The target, single-stranded DNA-binding protein from Bacillus phage PZA: MENTNIVKATFDTETLEGQIKIFNAQTGGGQSFKNLPDGTIIEATAIAQYKQVSDTYGDAKEETVTTIFAADGSLYSAISKTVAEAASDLIDLVTRHKLETFKVKVVQGTSSKGNVFFSLQLSL

The starting binder, an antibody Fv: VH: QVQLVQSGAEVKKPGASVKVSCKASGYISSNTLFNWMRQAPGQGLEWMGWINPQLGLTTYADKFQGRVTFTLDTSISTAYMELSRLRSDDTAVYYCARSTNDFFIRGLDYWGQGTLVTVSS VL: DVVMTQSPLSLPVTLGQPASISCRSSQSLEQWDGYDRLHWYLQKPGQSPQLLIYLASKRASGVPDRFSGSGSGTDFTLKISRVEAEDVGVYYCMQNLNGLYTFGQGTKLEIK

Binder residues carry the prefix HC (heavy chain) or LC (light chain), and unprefixed residues belong to the target. Numbering runs sequentially along each chain, not by an antibody scheme. All structures and effects on binding here are computed predictions, not measurements.

The site includes a helical stretch bearing F23, Q26 and T27, the glycine-rich loop after it, and strands bearing Q52, V65 and S77. At the start, HC W50, HC N52, HC L55 and HC L57 of CDR-H2 gather around F23. CDR-H3 reaches from the helix to the strands, and LC W32 of CDR-L1 lies against S32, V65, S77, A78 and I79. Each variant is compared with its parent, the best design so far.

We first try HC T100F with HC F104G, and binding rises in the model. In CDR-H3, HC 100 has no steady target contact before or after, and HC 104 gives up its contact with T27. Nearby, however, HC N101 gains hydrogen bonds to the backbone of F23 and T27. The edits may let the loop settle better against the helix, though their shares cannot be separated. Both are carried forward.

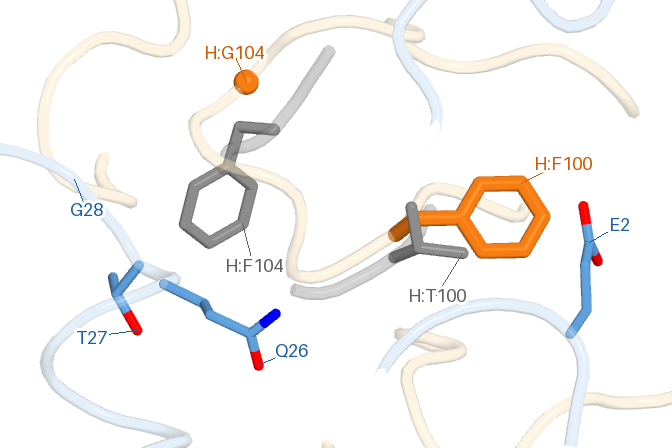
HC F104G and HC T100F with target E2, Q26, T27 and G28, showing old side chains in gray, new ones in orange and target residues in blue. Here and below, any dashes link polar atoms that lie close in one sampled model; the description keeps to bonds found in a majority of the models.

For the HC Q54N, LC A60Y variant, predicted binding strength persists. HC 54 trades a glancing contact with M1 for one with Q19, and the new CDR-L2 tyrosine meets Y57. The added aromatic contact brings no net benefit in this pairing, so the parent stays.

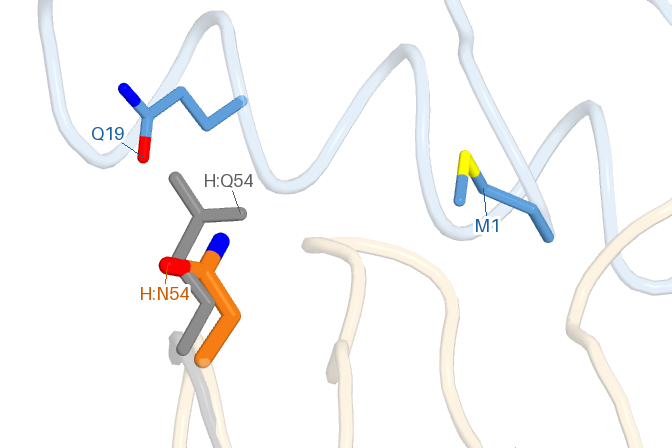
HC Q54N with target M1 and Q19.

HC F103T with LC N98Q, set against the parent, is a predicted tie. Threonine gives up the ring's contacts with A25, Y50 and V65, but keeps the backbone hydrogen bond with Q26 and adds a hydrogen bond to Q52. In CDR-L3, LC 98 swaps a bond to the G29 backbone for contact with G28. Neither edit is kept.

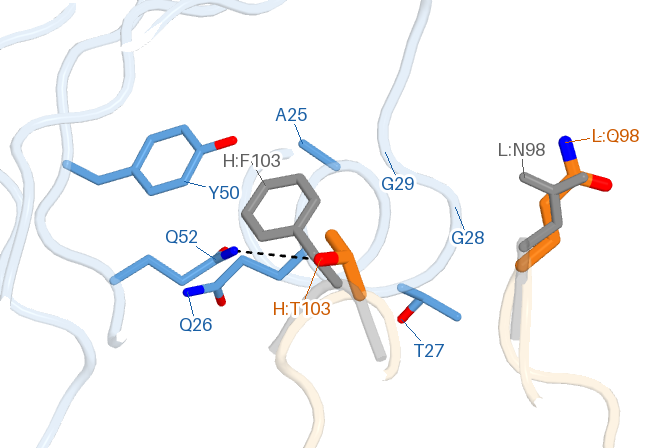
HC F103T and LC N98Q with target A25 to G29, Y50 and Q52.

The computed outcome for HC N101Q with HC F103T is a large loss. The model cannot place this binder reliably, so there are no new contacts to read. Since the threonine was just tolerated, suspicion falls on the glutamine, whose extra methylene could push its amide past the backbone of F23 and T27. The pair is dropped.

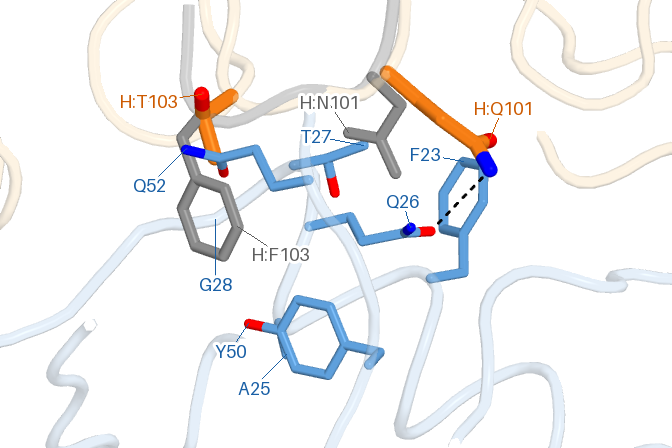
HC F103T and HC N101Q with target F23, Q26, T27, Y50 and Q52.

In silico, HC N101V should lower affinity. Valine still rests against F23, Q26 and T27, but the asparagine's hydrogen bonds to F23 and T27 are gone. The end of a helix often exposes backbone groups that a short amide can satisfy and a hydrocarbon cannot, which probably explains the loss. Asparagine stays.

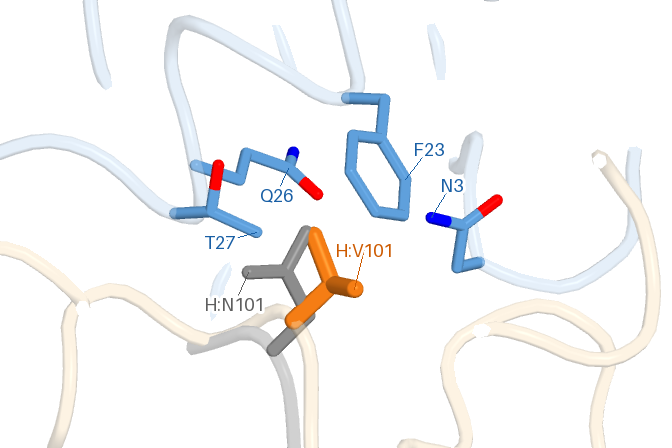
HC N101V with target N3, F23, Q26 and T27.

We try HC N31E with LC G99H, and modelled binding holds steady. The CDR-H1 glutamate keeps a hydrogen bond to N3 and adds one to N5, while the CDR-L3 histidine replaces a backbone bond with T27 by simple contact. The binder shifts on the target without benefit, and the parent stands.

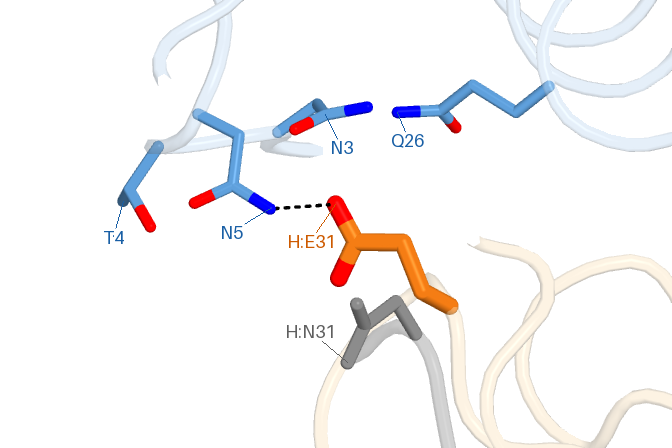
HC N31E with target N3, T4, N5 and Q26.

For the HC N31T, LC N98L variant, expected binding strength is about unchanged. HC 31 lets go of N3 and only grazes Q26, and the leucine touches G29 without the old hydrogen bond. The binder shifts again, and LC E30 gains a salt bridge to K34. These changes may offset one another, and neither edit is kept.

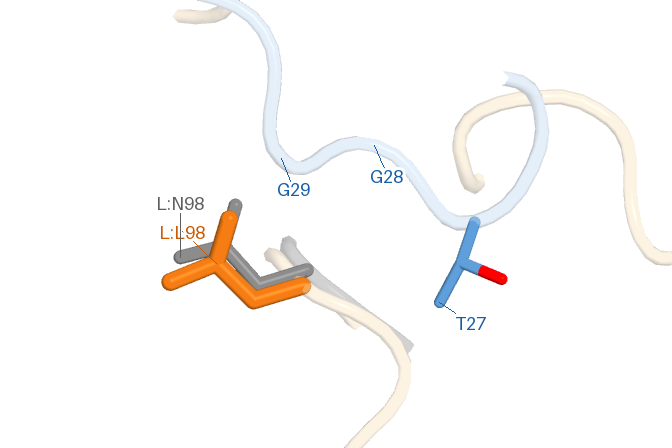
LC N98L with target T27, G28 and G29.

LC W32T with LC L55Y, set against the parent, gives the parent a large predicted advantage. No trustworthy complex emerges, and both edits are discarded. LC L55 has no steady contact in the parent, whereas LC W32 covers the patch around V65, A78 and I79. Losing that broad ring is the likelier cause, although the tyrosine could contribute.

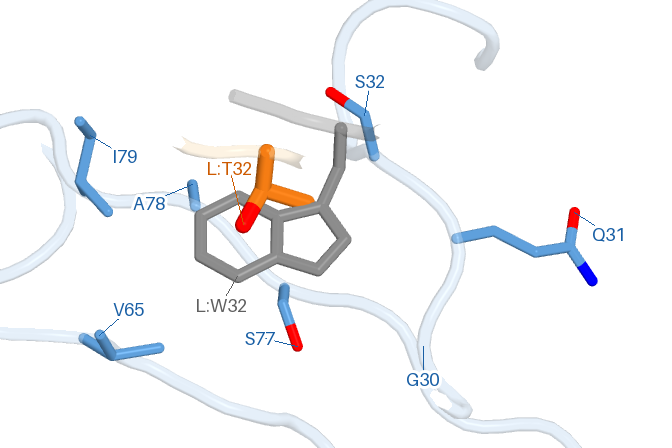
LC W32T with target G30, S32, V65, S77, A78 and I79.

The computed outcome for HC Y27H with LC S61V is a wash. HC 27, in CDR-H1, loses faint contacts with M1 and E2, and LC 61, in CDR-L2, makes no lasting contact in either form. Both positions appear peripheral, and the parent is unchanged.

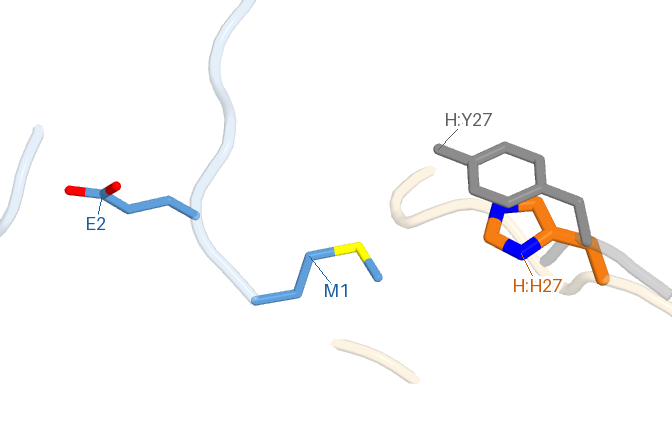
HC Y27H with target M1 and E2.

In silico, LC W32F with LC Y35K should raise affinity. Phenylalanine covers nearly the same patch as tryptophan, touching G29 instead of G30. The lysine hydrogen-bonds to S54, where the tyrosine had no steady partner. Elsewhere in CDR-L1, LC Q31 gains a bond to the G28 backbone and LC D33 meets I79. The whole loop seems to fit better, so neither edit gets sole credit. This variant becomes the parent.

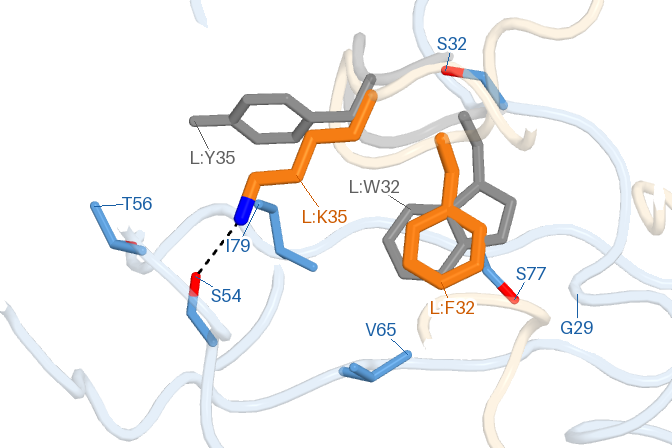
LC W32F and LC Y35K with target G29, S32, S54, V65, S77 and I79.

We try HC F103T alone, and predicted binding rises. The backbone bond with Q26 and the contacts with Q26 and G29 survive, while those with Y50, Q52 and V65 go. LC D33 now hydrogen-bonds to Q52, and HC R106 reaches T56. Removing the ring may open Q52 to the edited CDR-L1. The earlier tie involved a different parent and a second edit, so the benefit seems to depend on context. Threonine is carried forward.

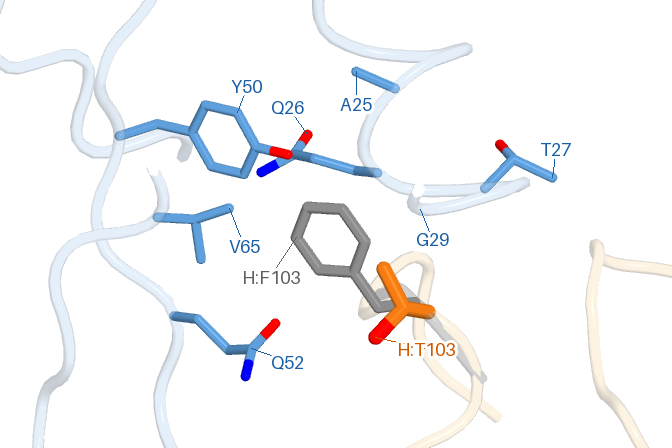
HC F103T with target Q26, G29, Y50, Q52 and V65.

For the LC N98Q variant, modelled binding strength persists. Either amide only skims T27 and G28. The binder shifts, so that CDR-H1 gains contacts with M1 and E2 while HC N101 loses its hold on F23 and Q26. One change may compensate for the other, and the parent stays.

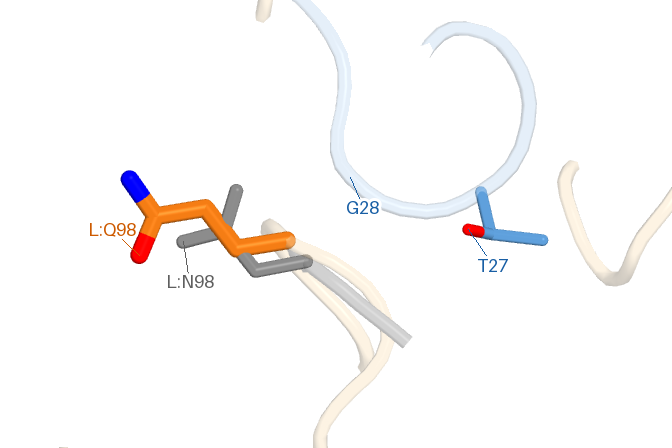
LC N98Q with target T27 and G28.

HC Y27N with HC Q54M, set against the parent, is a computed tie. HC 27 has no steady partner either way, while methionine settles against M1 and E2, which glutamine only brushed. Chain ends are often mobile, which may be why contact there earns so little. Neither edit is kept.

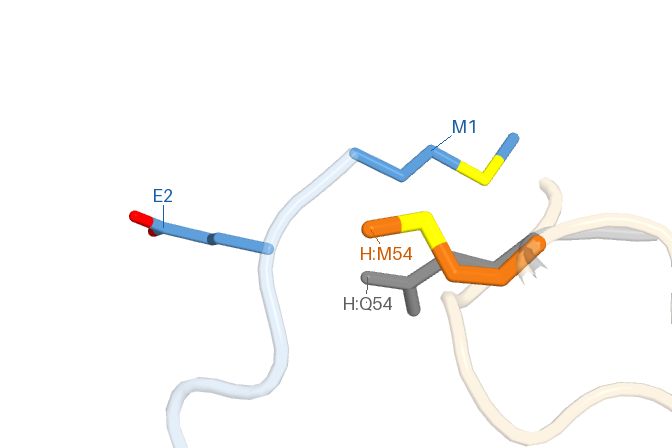
HC Q54M with target M1 and E2.

The predicted outcome for LC F32N is a large loss. Asparagine still touches S32 and hydrogen-bonds to S77, but abandons G29, V65, A78 and I79, and CDR-H3 loses contacts too. This single edit suggests that a polar bond cannot replace an aromatic face on this largely nonpolar patch. Phenylalanine stays.

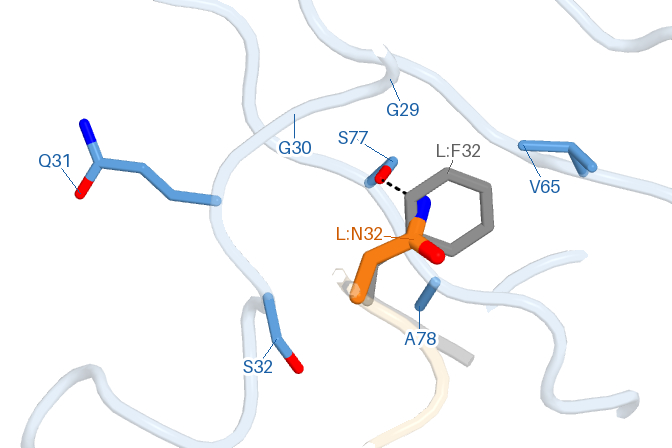
LC F32N with target G29, S32, V65, S77 and A78.

In silico, HC W50V with LC G99N should lower affinity sharply. Valine no longer reaches F23 as tryptophan did, and HC N101 loses its bond to the F23 backbone. The new asparagine presses on T27, which glycine hardly touched. Lost aromatic packing is a plausible cause, but replacing a flexible glycine may also matter. Both edits are dropped.

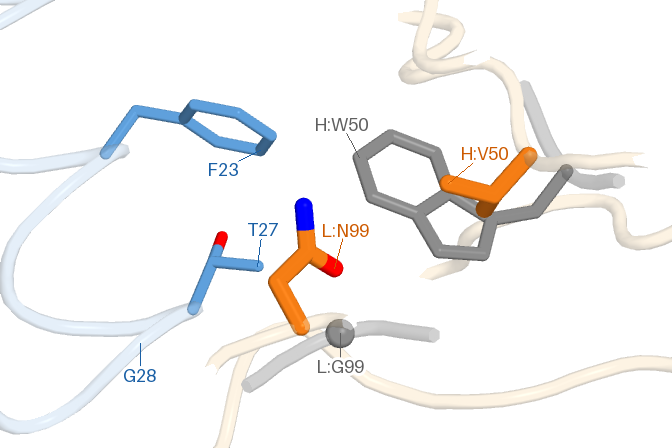
LC G99N and HC W50V with target F23, T27 and G28.

The best design carries HC T100F, HC F103T, HC F104G, LC W32F and LC Y35K. Its interface is modelled with confidence, and it is predicted to bind far better than the start.

Its sequence: VH: QVQLVQSGAEVKKPGASVKVSCKASGYISSNTLFNWMRQAPGQGLEWMGWINPQLGLTTYADKFQGRVTFTLDTSISTAYMELSRLRSDDTAVYYCARSFNDTGIRGLDYWGQGTLVTVSS VL: DVVMTQSPLSLPVTLGQPASISCRSSQSLEQFDGKDRLHWYLQKPGQSPQLLIYLASKRASGVPDRFSGSGSGTDFTLKISRVEAEDVGVYYCMQNLNGLYTFGQGTKLEIK

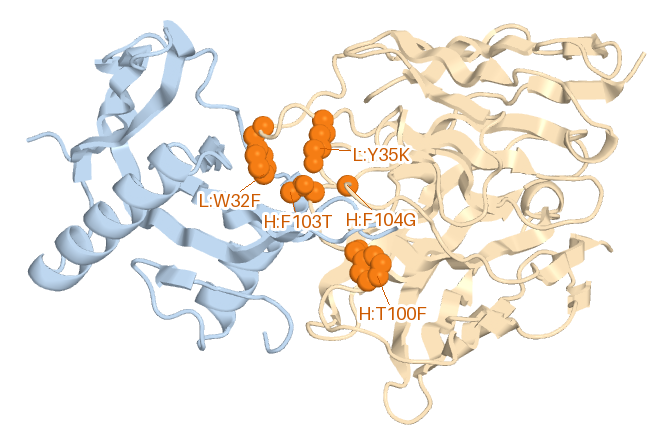
The final complex, with the target in pale blue, the binder in pale orange and side chains that differ from the start as orange spheres.

For this target, the predictions favor an aromatic ring at LC 32 over V65, A78 and I79, and a short amide at HC 101 to bond with the backbone of F23 and T27. They also favor keeping the CDR-H2 residues around F23, although the case for tryptophan at HC 50 rests on a paired edit. HC 103 holds Q26 through its backbone, and with the edited CDR-L1, threonine suits it better than phenylalanine. HC F100 with HC G104, and LC F32 with LC K35, are supported as pairs. Complementary charges complete the final model, with LC K35 meeting E63 and LC E30 meeting K34.

The predictions argue against small polar residues at LC 32, against valine and probably glutamine at HC 101, and against shrinking HC 50 while replacing LC G99. Extra contacts with the target's N-terminus bring no evident gain.